Scientist: The target is an HD domain-containing protein from Mesorhizobium.

Target sequence: MSIFYRAAKIAEQAHASQHDKTGGPYIDHCRRVVDAVETIDQKVVAYLHDVLEKSEGWSRAKLEEAGFGPTIAAAVDAMTRREGEDYFAFVRRAASNPLALPVKRADLADNIWQSKQIGASTAKYEEALRILDDEFTK

Starting nanobody, numbered sequentially: QVQLVEYGGGSVQAGGYLRLSCVASGSISGIFAMGWYRQAPGKERELVASIYRNGYTYYADSVKGRFTISRDNAKNTVYLQMNSLKPEDTAVYYCAALYTAVNVREYWGQGTQVTVSS

Predicted complex (target, then binder):
């Protein structure tokens, strides 16, 4: 089973009963982020990017045990906000990981579009994207 | 750069139908999502429908079951089929696109008037 297919199955199971801010299945948010990035490794990180945050059964170590390796596991960890971490400090930490950077950009873009669909503020996400665009290059 | 042009606005009696089109041109391979928004006099601009590159669609509650968003990739065009139109659907309808390839940007069309009379 390919690492990409394995990531998809883990994300589908982890997010099975979860919803994005529009009320749609959370896994579909992940699939949209997957679609917005280019490389297989980026797509794997995109599938897994919220698994550590939104699932009790997963950790960086468990991702390595599942066969993703340290590079992918580190990128997923970089995409995971830590307890008490300032949001913009988190954004910069995620952007500093080269594999996570394009995934974080795509994730922010989807959150902006979702927020606009429900009339919610996009200010936080737009500032995060400005940080990525001004301080980090593709 | 992405340019968006809306077509198909006009006047119609309540219960009628219209089909809007939005033609995208320029650097369109980076478009992640497209959608239709509307703004009635004295109201804020609101979502009507959106469609993502992977085919996922989202509709405002006020139009579910009456409006359908679709895409023709060969023509780089997004459509809004509006059925069972009501006077409260009267608004300027705007096409929007979210571009994500190099930098995240929004593009907007100029808008097309839809008027539904009783």
């Amino acid at each position: 089973m390919s690492i990409f297919y394995r990531a998809a199955k883990i994300a589908e199971q982890a997010h099975a009963s979860q919803h994005d801010k529009t009320g749609g299945p959370y896994i579909d948010h992940c699939r949209r982020v997957v679609d917005a990035v280019e490389t297989i490794d980026q797509k794997v990180v995109a599938y897994l990017h919220d698994v550590l945050e939104k699932s009790e059964g997963w950790s960086r170590a468990k991702l390595e045990e599942a066969g993703f390796g340290p590079t992918i596991a580190a990128a997923v960890d970089a995409m995971t906000r830590r307890e008490g971490e300032d949001y913009f400090a988190f954004v910069r930490r995620a952007a500093s990981n080269p594999l996570a950077l394009p995934v974080k950009r795509a994730d922010l873009a989807d959150n902006i579009w979702q927020s606009k669909q429900i009339g919610a503020s996009t200010a936080k996400y737009e500032e995060a994207l400005r940080i990525l665009d001004d301080e980090f290059t593709k | 750069q992405v340019q968006l042009v809306e077509y198909g606005g006009g006047s119609v009696q309540a219960g009628g139908y219209l089909r809007l089109s939005c033609v995208a041109s320029g650097s369109i391979s980076g478009i992640f999502a497209m959608g239709w928004y509307r703004q009635a006099p004295g109201k804020e601009r609101e979502l009507v429908a959106s469609i993502y590159r992977n085919g996922y669609t989202y509709y405002a509650d006020s139009v579910k079951g009456r409006f359908t968003i679709s895409r023709d990739n060969a023509k780089n065009t997004v459509y809004l089929q509006m059925n069972s139109l009501k006077p409260e659907d009267t608004a300027v309808y705007y096409c929007a696109a979210l571009y994500t390839a190099v930098n995240v940007r929004e593009y907007w069309g100029q808008g097309t008037q839809v008027t539904v009379s009783s």

Colleague: All structures and outcomes here are model predictions, untested by experiment.

Scientist: What does p.Phe32His/p.Tyr58Pro/p.Leu98Ile/p.Tyr99Thr do? Binder Phe32 touches target Arg32, Ala36 and Asp110, Tyr58 meets target Thr22 and Gln117, and Leu98 meets target Ala109 and Trp113. Tyr99 has no steady partner.

Colleague: It ranks worse than the start. His32 hydrogen-bonds to Asp110 but leaves Ala36, Ile98 adds target Ile112, and Pro58 only grazes Gln117. Lost aromatic packing may matter, though no substitution is isolated.

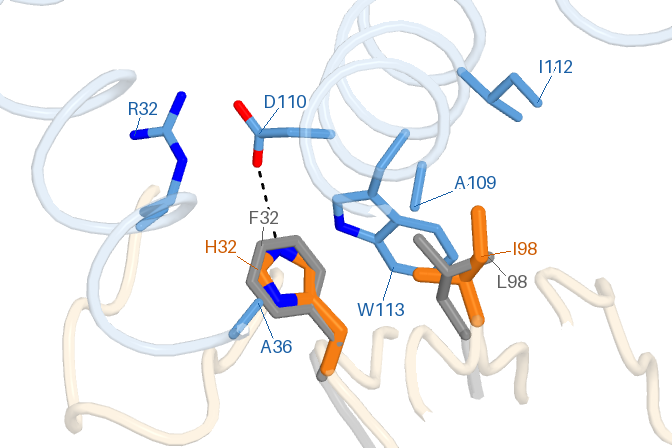
Positions changed by p.Phe32His/p.Leu98Ile near target Arg32, Asp110 and Trp113, with old side chains gray, new ones orange and target residues blue. In every panel, a dashed line is a polar contact in that particular model; the discussion ignores those that don't recur across predictions.

Scientist: And p.Tyr58Trp alone, at that CDR2 contact with target Thr22 and Gln117?

Colleague: It ranks far better and becomes the incumbent. Trp58 keeps only Gln117, but binder Leu47 gains target Trp113 and Lys116, and binder Asn54 gains target Asp35. The broader ring may seat this face better, although binder Val104 leaves target Ala109.

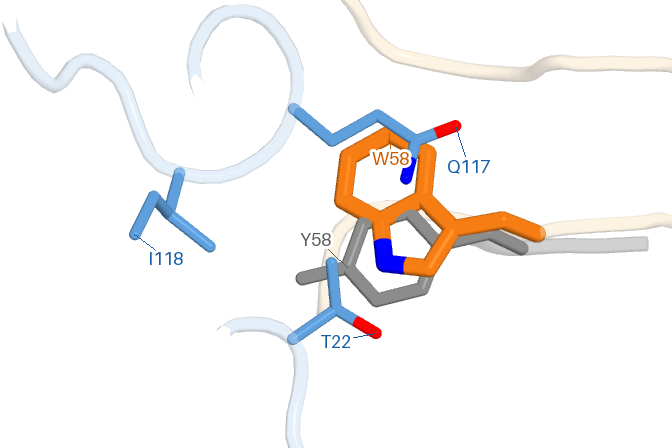
The p.Tyr58Trp substitution beside target Thr22, Gln117 and Ile118.

Scientist: What about p.Tyr56Trp? This CDR2 tyrosine lies against target Asp28, Arg31 and Arg32, hydrogen-bonding to Asp28.

Colleague: That variant ranks far worse. Trp56 keeps those neighbors without the hydrogen bond, and binder Asn54 leaves target Asp35. The indole is probably too bulky for this charged patch.

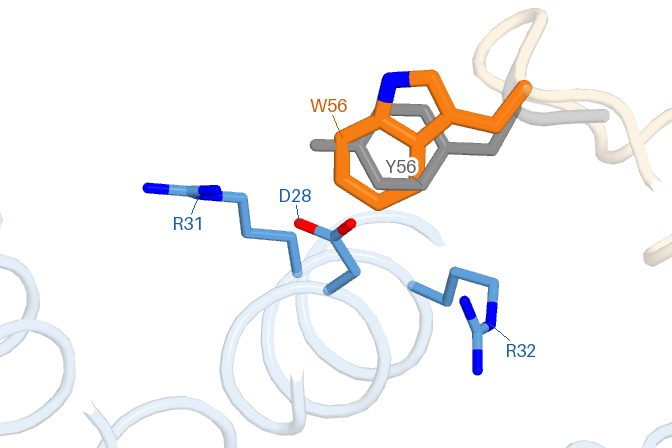
Target Asp28, Arg31 and Arg32 around p.Tyr56Trp.

Scientist: Binder Asn54 rests against target Arg32 and Asp35. How does p.Asn54Glu fare?

Colleague: Far lower than the incumbent. Glu54 puts its negative charge beside Asp35, so repulsion is the likely cause.

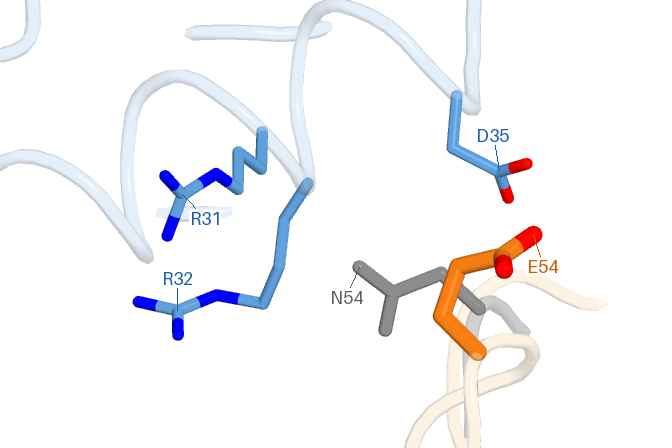
The p.Asn54Glu substitution with target Arg31, Arg32 and Asp35.

Scientist: Take p.Phe32Tyr/p.Ser50Asp/p.Thr100Ile/p.Val104Phe. Phe32 now touches target Ala36, Ala109 and Asp110, and Ser50 hydrogen-bonds to target Trp113 and Gln117. Thr100 meets target Ala109, and Val104 target Leu129.

Colleague: It ranks far worse, and no reliable binding arrangement emerges. Burying a charge beside Trp113 could be costly, as could the larger side chains, but these effects cannot be separated.

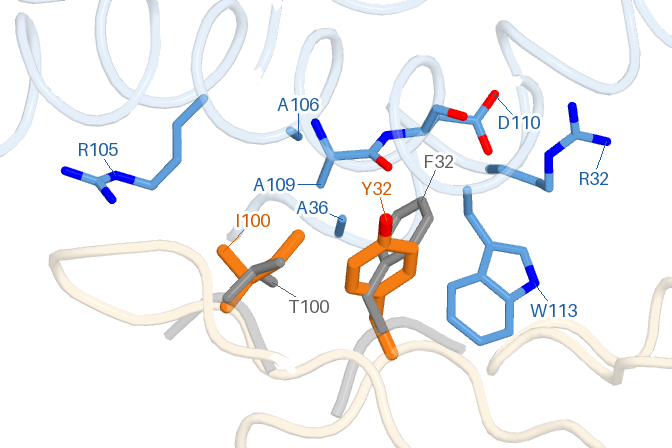
The p.Phe32Tyr/p.Thr100Ile substitutions laid onto the earlier design's pose, near target Ala36, Ala109 and Asp110.

Scientist: In CDR1, Ala33 sits against target Trp113. What happens with p.Ala33Ile?

Colleague: The variant ranks far lower, with its placement uncertain. Isoleucine may need more room than the target's ring leaves.

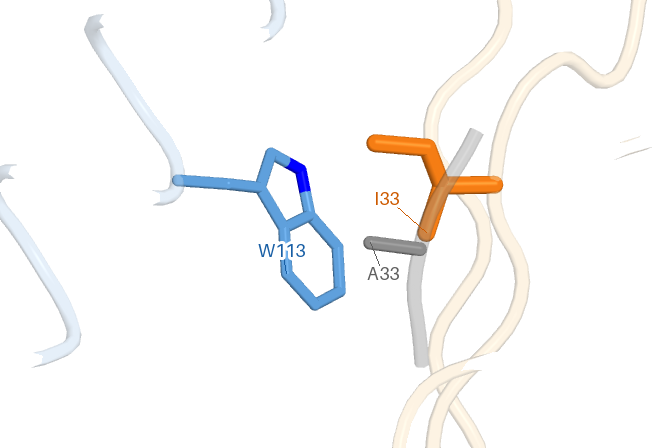
Target Trp113 beside p.Ala33Ile.

Scientist: And p.Tyr56Gln, replacing the ring that meets target Asp28, Arg31 and Arg32?

Colleague: This ranks better and is carried forward. Gln56 touches Asp28 and hydrogen-bonds to Arg32, while binder Arg53 gains a hydrogen bond to the backbone of target Asp35. A flexible amide plausibly suits these charged neighbors.

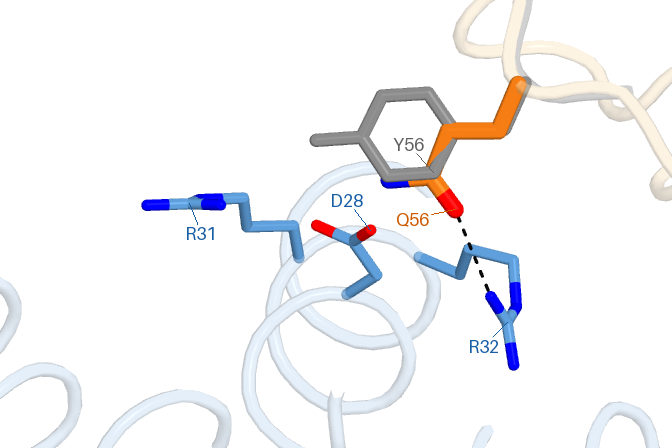
The p.Tyr56Gln substitution among target Asp28, Arg31 and Arg32.

Scientist: Consider p.Phe32Tyr/p.Gly35Ala/p.Tyr52Leu/p.Asn54Asp. Phe32 contacts target Arg32, Ala36 and Asp110, Gly35 skims target Trp113, and Asn54 meets target Asp35. Tyr52 lies against target Arg32 and Trp113 and hydrogen-bonds to target Gln117.

Colleague: It ranks far worse and has no dependable docking. Leucine cannot supply the tyrosine's hydrogen bond, and Asp54 might repel Asp35, but any of the substitutions could contribute.

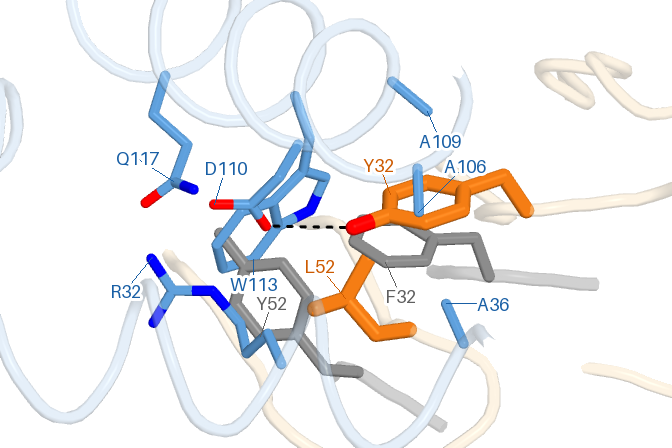
The p.Phe32Tyr/p.Tyr52Leu substitutions near target Arg32, Asp110, Trp113 and Gln117.

Scientist: In CDR3, Asn103 just brushes target Asp133. What does p.Asn103Arg change?

Colleague: The ranking stays about level, so the incumbent remains. Arg103 lies against Asp133 without forming a salt bridge, which may explain the lack of gain.

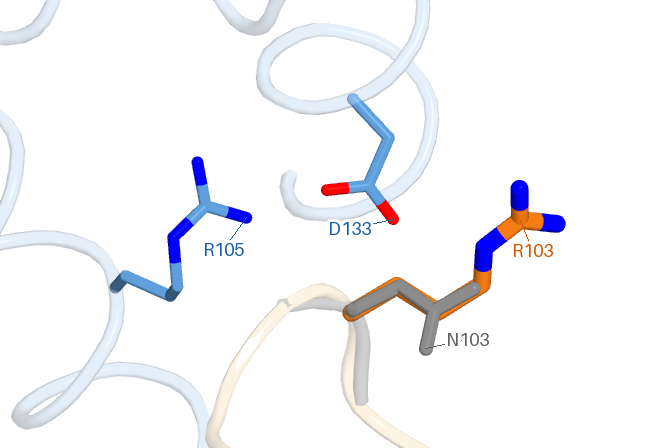
The p.Asn103Arg substitution with target Arg105 and Asp133.

Scientist: How about p.Tyr52Arg, where the tyrosine links target Arg32, Trp113 and Gln117?

Colleague: It ranks far lower, and the complex cannot be placed with confidence. The substitution removes an aromatic partner for Trp113 and probably brings positive charge near Arg32.

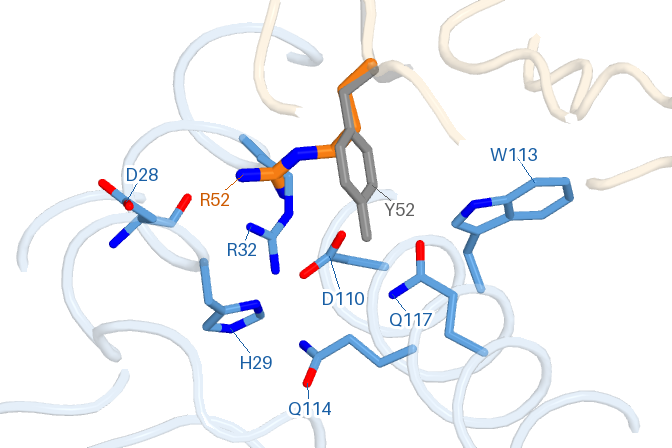
The p.Tyr52Arg substitution laid onto the earlier design's pose, near target Arg32, Trp113 and Gln117.

Scientist: What of p.Phe32His/p.Gln56Tyr/p.Leu98Phe/p.Val104Trp? Phe32 touches target Arg32, Ala36 and Asp110, and Gln56 target Asp28 and Arg32. Leu98 meets target Ala109 and Trp113, and Val104 target Leu129.

Colleague: Far worse, again without a trustworthy arrangement. Large rings in CDR3 may crowd the target's helical surface, though the blame cannot be assigned.

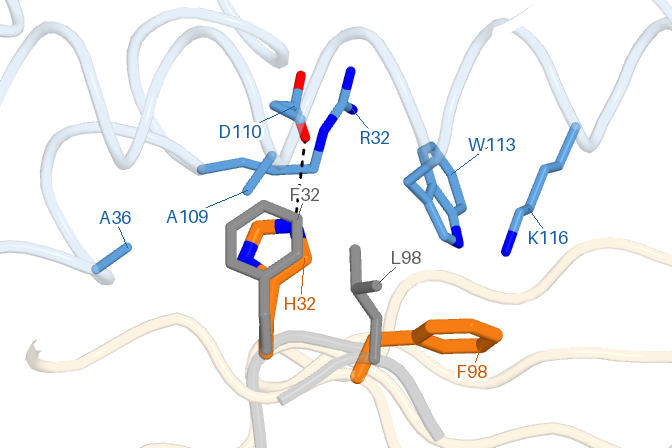
The p.Phe32His/p.Leu98Phe substitutions near target Arg32, Ala109, Asp110 and Trp113.

Scientist: Now p.Ala33Val/p.Tyr99Thr/p.Thr100Val/p.Asn103Arg. Ala33 touches target Trp113, and Tyr99 has no lasting contact. Thr100 skims target Arg105 and Ala109, and Asn103 skims target Asp133.

Colleague: This ranks higher, and the whole set enters the incumbent. Val33 keeps Trp113, Thr99 stays unengaged, Val100 meets target Ala106, and Arg103 reaches Asp133 and target Thr137. Binder Val104 gains target Arg105 and Ala109, and the backbone of binder Val102 hydrogen-bonds to that arginine. CDR3 seems to fit more closely, but no single substitution earns the credit.

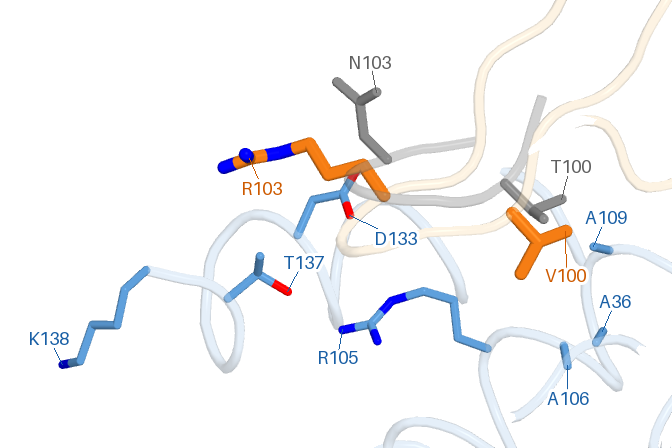
The p.Thr100Val/p.Asn103Arg substitutions near target Ala106, Asp133 and Thr137.

Scientist: Binder Ala101 hardly reaches target Arg105. What about p.Ala101Glu?

Colleague: It ranks about the same and is not kept. Glu101 is just as marginal, presumably too distant to pair with the arginine.

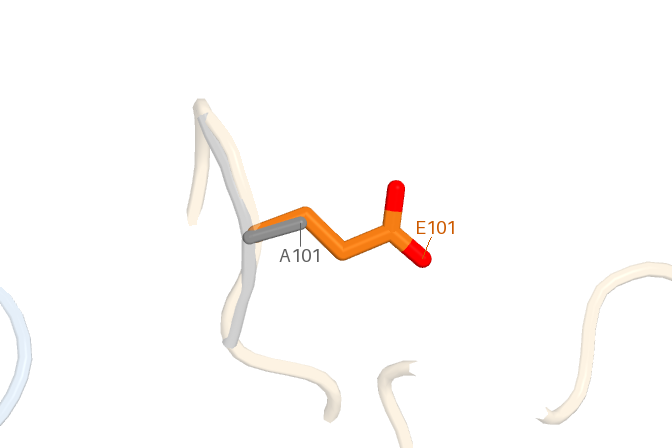
The p.Ala101Glu substitution, with no target residue close enough to draw.

Scientist: And the reversal p.Gln56Tyr? The glutamine now hydrogen-bonds to target Arg32 and the backbone of target Asp28.

Colleague: The ranking hardly moves, and Gln56 stays. Tyr56 touches both residues without those bonds, so glutamine's earlier advantage appears to depend on the surrounding design.

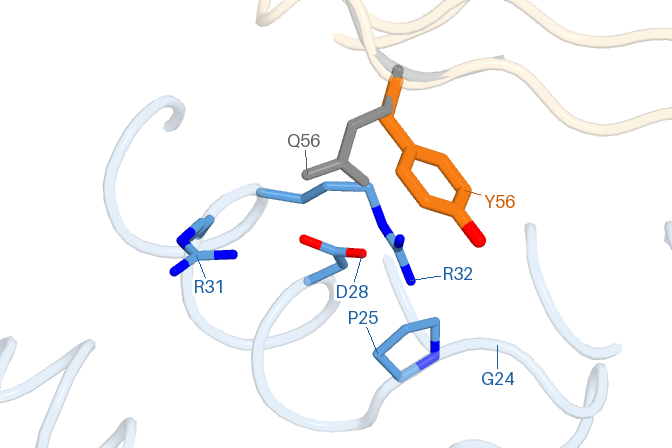
Target Asp28, Arg31 and Arg32 around p.Gln56Tyr.

Scientist: CDR3's Glu106 forms a salt bridge with target Lys116. What does p.Glu106Lys do?

Colleague: It ranks roughly level and is left out. Lys106 only grazes Lys116 and target Trp113. The bridge probably contributes little, and a flexible lysine can avoid a like charge.

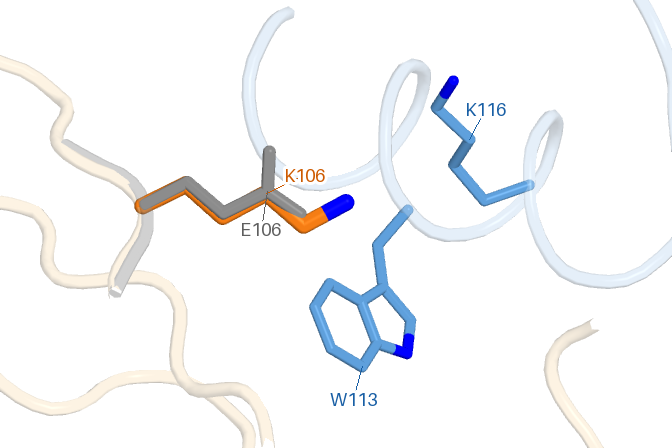
The p.Glu106Lys substitution beside target Trp113 and Lys116.

Scientist: And p.Glu106Asp, shortening the partner of target Lys116?

Colleague: Again the ranking is essentially unchanged, so Glu106 remains. Asp106 preserves the bridge, which suggests that length matters little here.

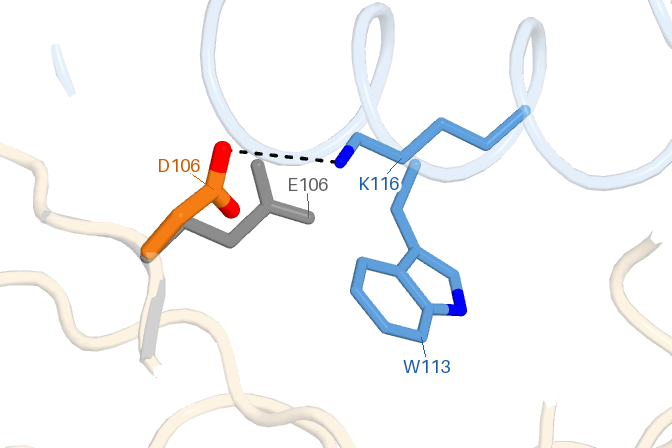
The p.Glu106Asp substitution beside target Trp113 and Lys116.

Scientist: What about p.Ser50Ile, at the CDR2 serine that hydrogen-bonds to target Trp113 and Gln117?

Colleague: It ranks worse. Ile50 touches both but cannot make those bonds, and binder Leu47 and Tyr52 lose Trp113. Although binder Tyr37 gains a hydrogen bond to target Lys116, the added bulk seems to displace useful packing.

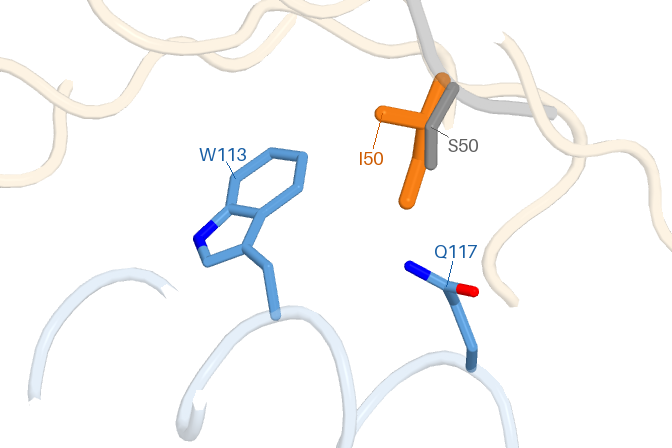
The p.Ser50Ile substitution against target Trp113 and Gln117.

Scientist: Which design is best overall?

Colleague: The one carrying p.Ala33Val/p.Tyr56Gln/p.Tyr58Trp/p.Tyr99Thr/p.Thr100Val/p.Asn103Arg. It ranks far better than the start, with a confidently predicted interface.

Final sequence: QVQLVEYGGGSVQAGGYLRLSCVASGSISGIFVMGWYRQAPGKERELVASIYRNGQTWYADSVKGRFTISRDNAKNTVYLQMNSLKPEDTAVYYCAALTVAVRVREYWGQGTQVTVSS

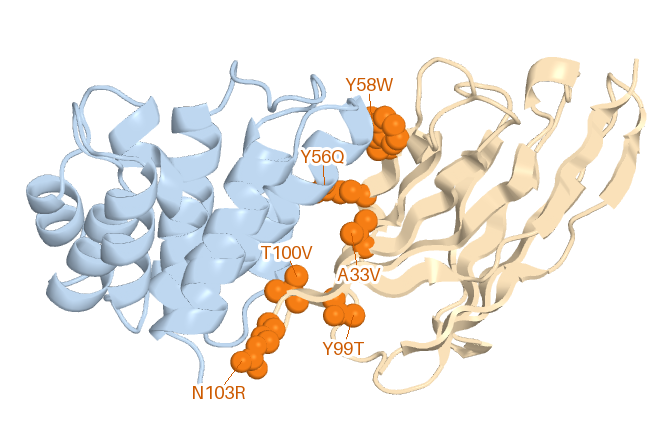
The final complex, with the target pale blue, the binder pale orange and side chains that differ from the start as orange spheres.

Scientist: So what does this target want from a binder?

Colleague: The predictions favor a close fit around target Trp113 and Gln117. The binder supplies a small hydrogen-bonding Ser50, aromatic Tyr52 and Trp58, and aliphatic Val33, Leu47 and Leu98. Its Phe32 covers target Arg32, Ala36 and Asp110, although that position is never varied alone.

Along target Asp28, Arg32 and Asp35, they favor a neutral Asn54, glutamine or tyrosine at binder position 56, and Arg53 in a salt bridge with Asp35. In CDR3, compact valines at 100 and 104 lie against the helix bearing target Ala106 and Ala109, while binder positions 101 and 106 tolerate changes of charge.

They disfavor isoleucine at binder position 33 or 50, arginine at 52, negative charge at 54 and tryptophan at 56.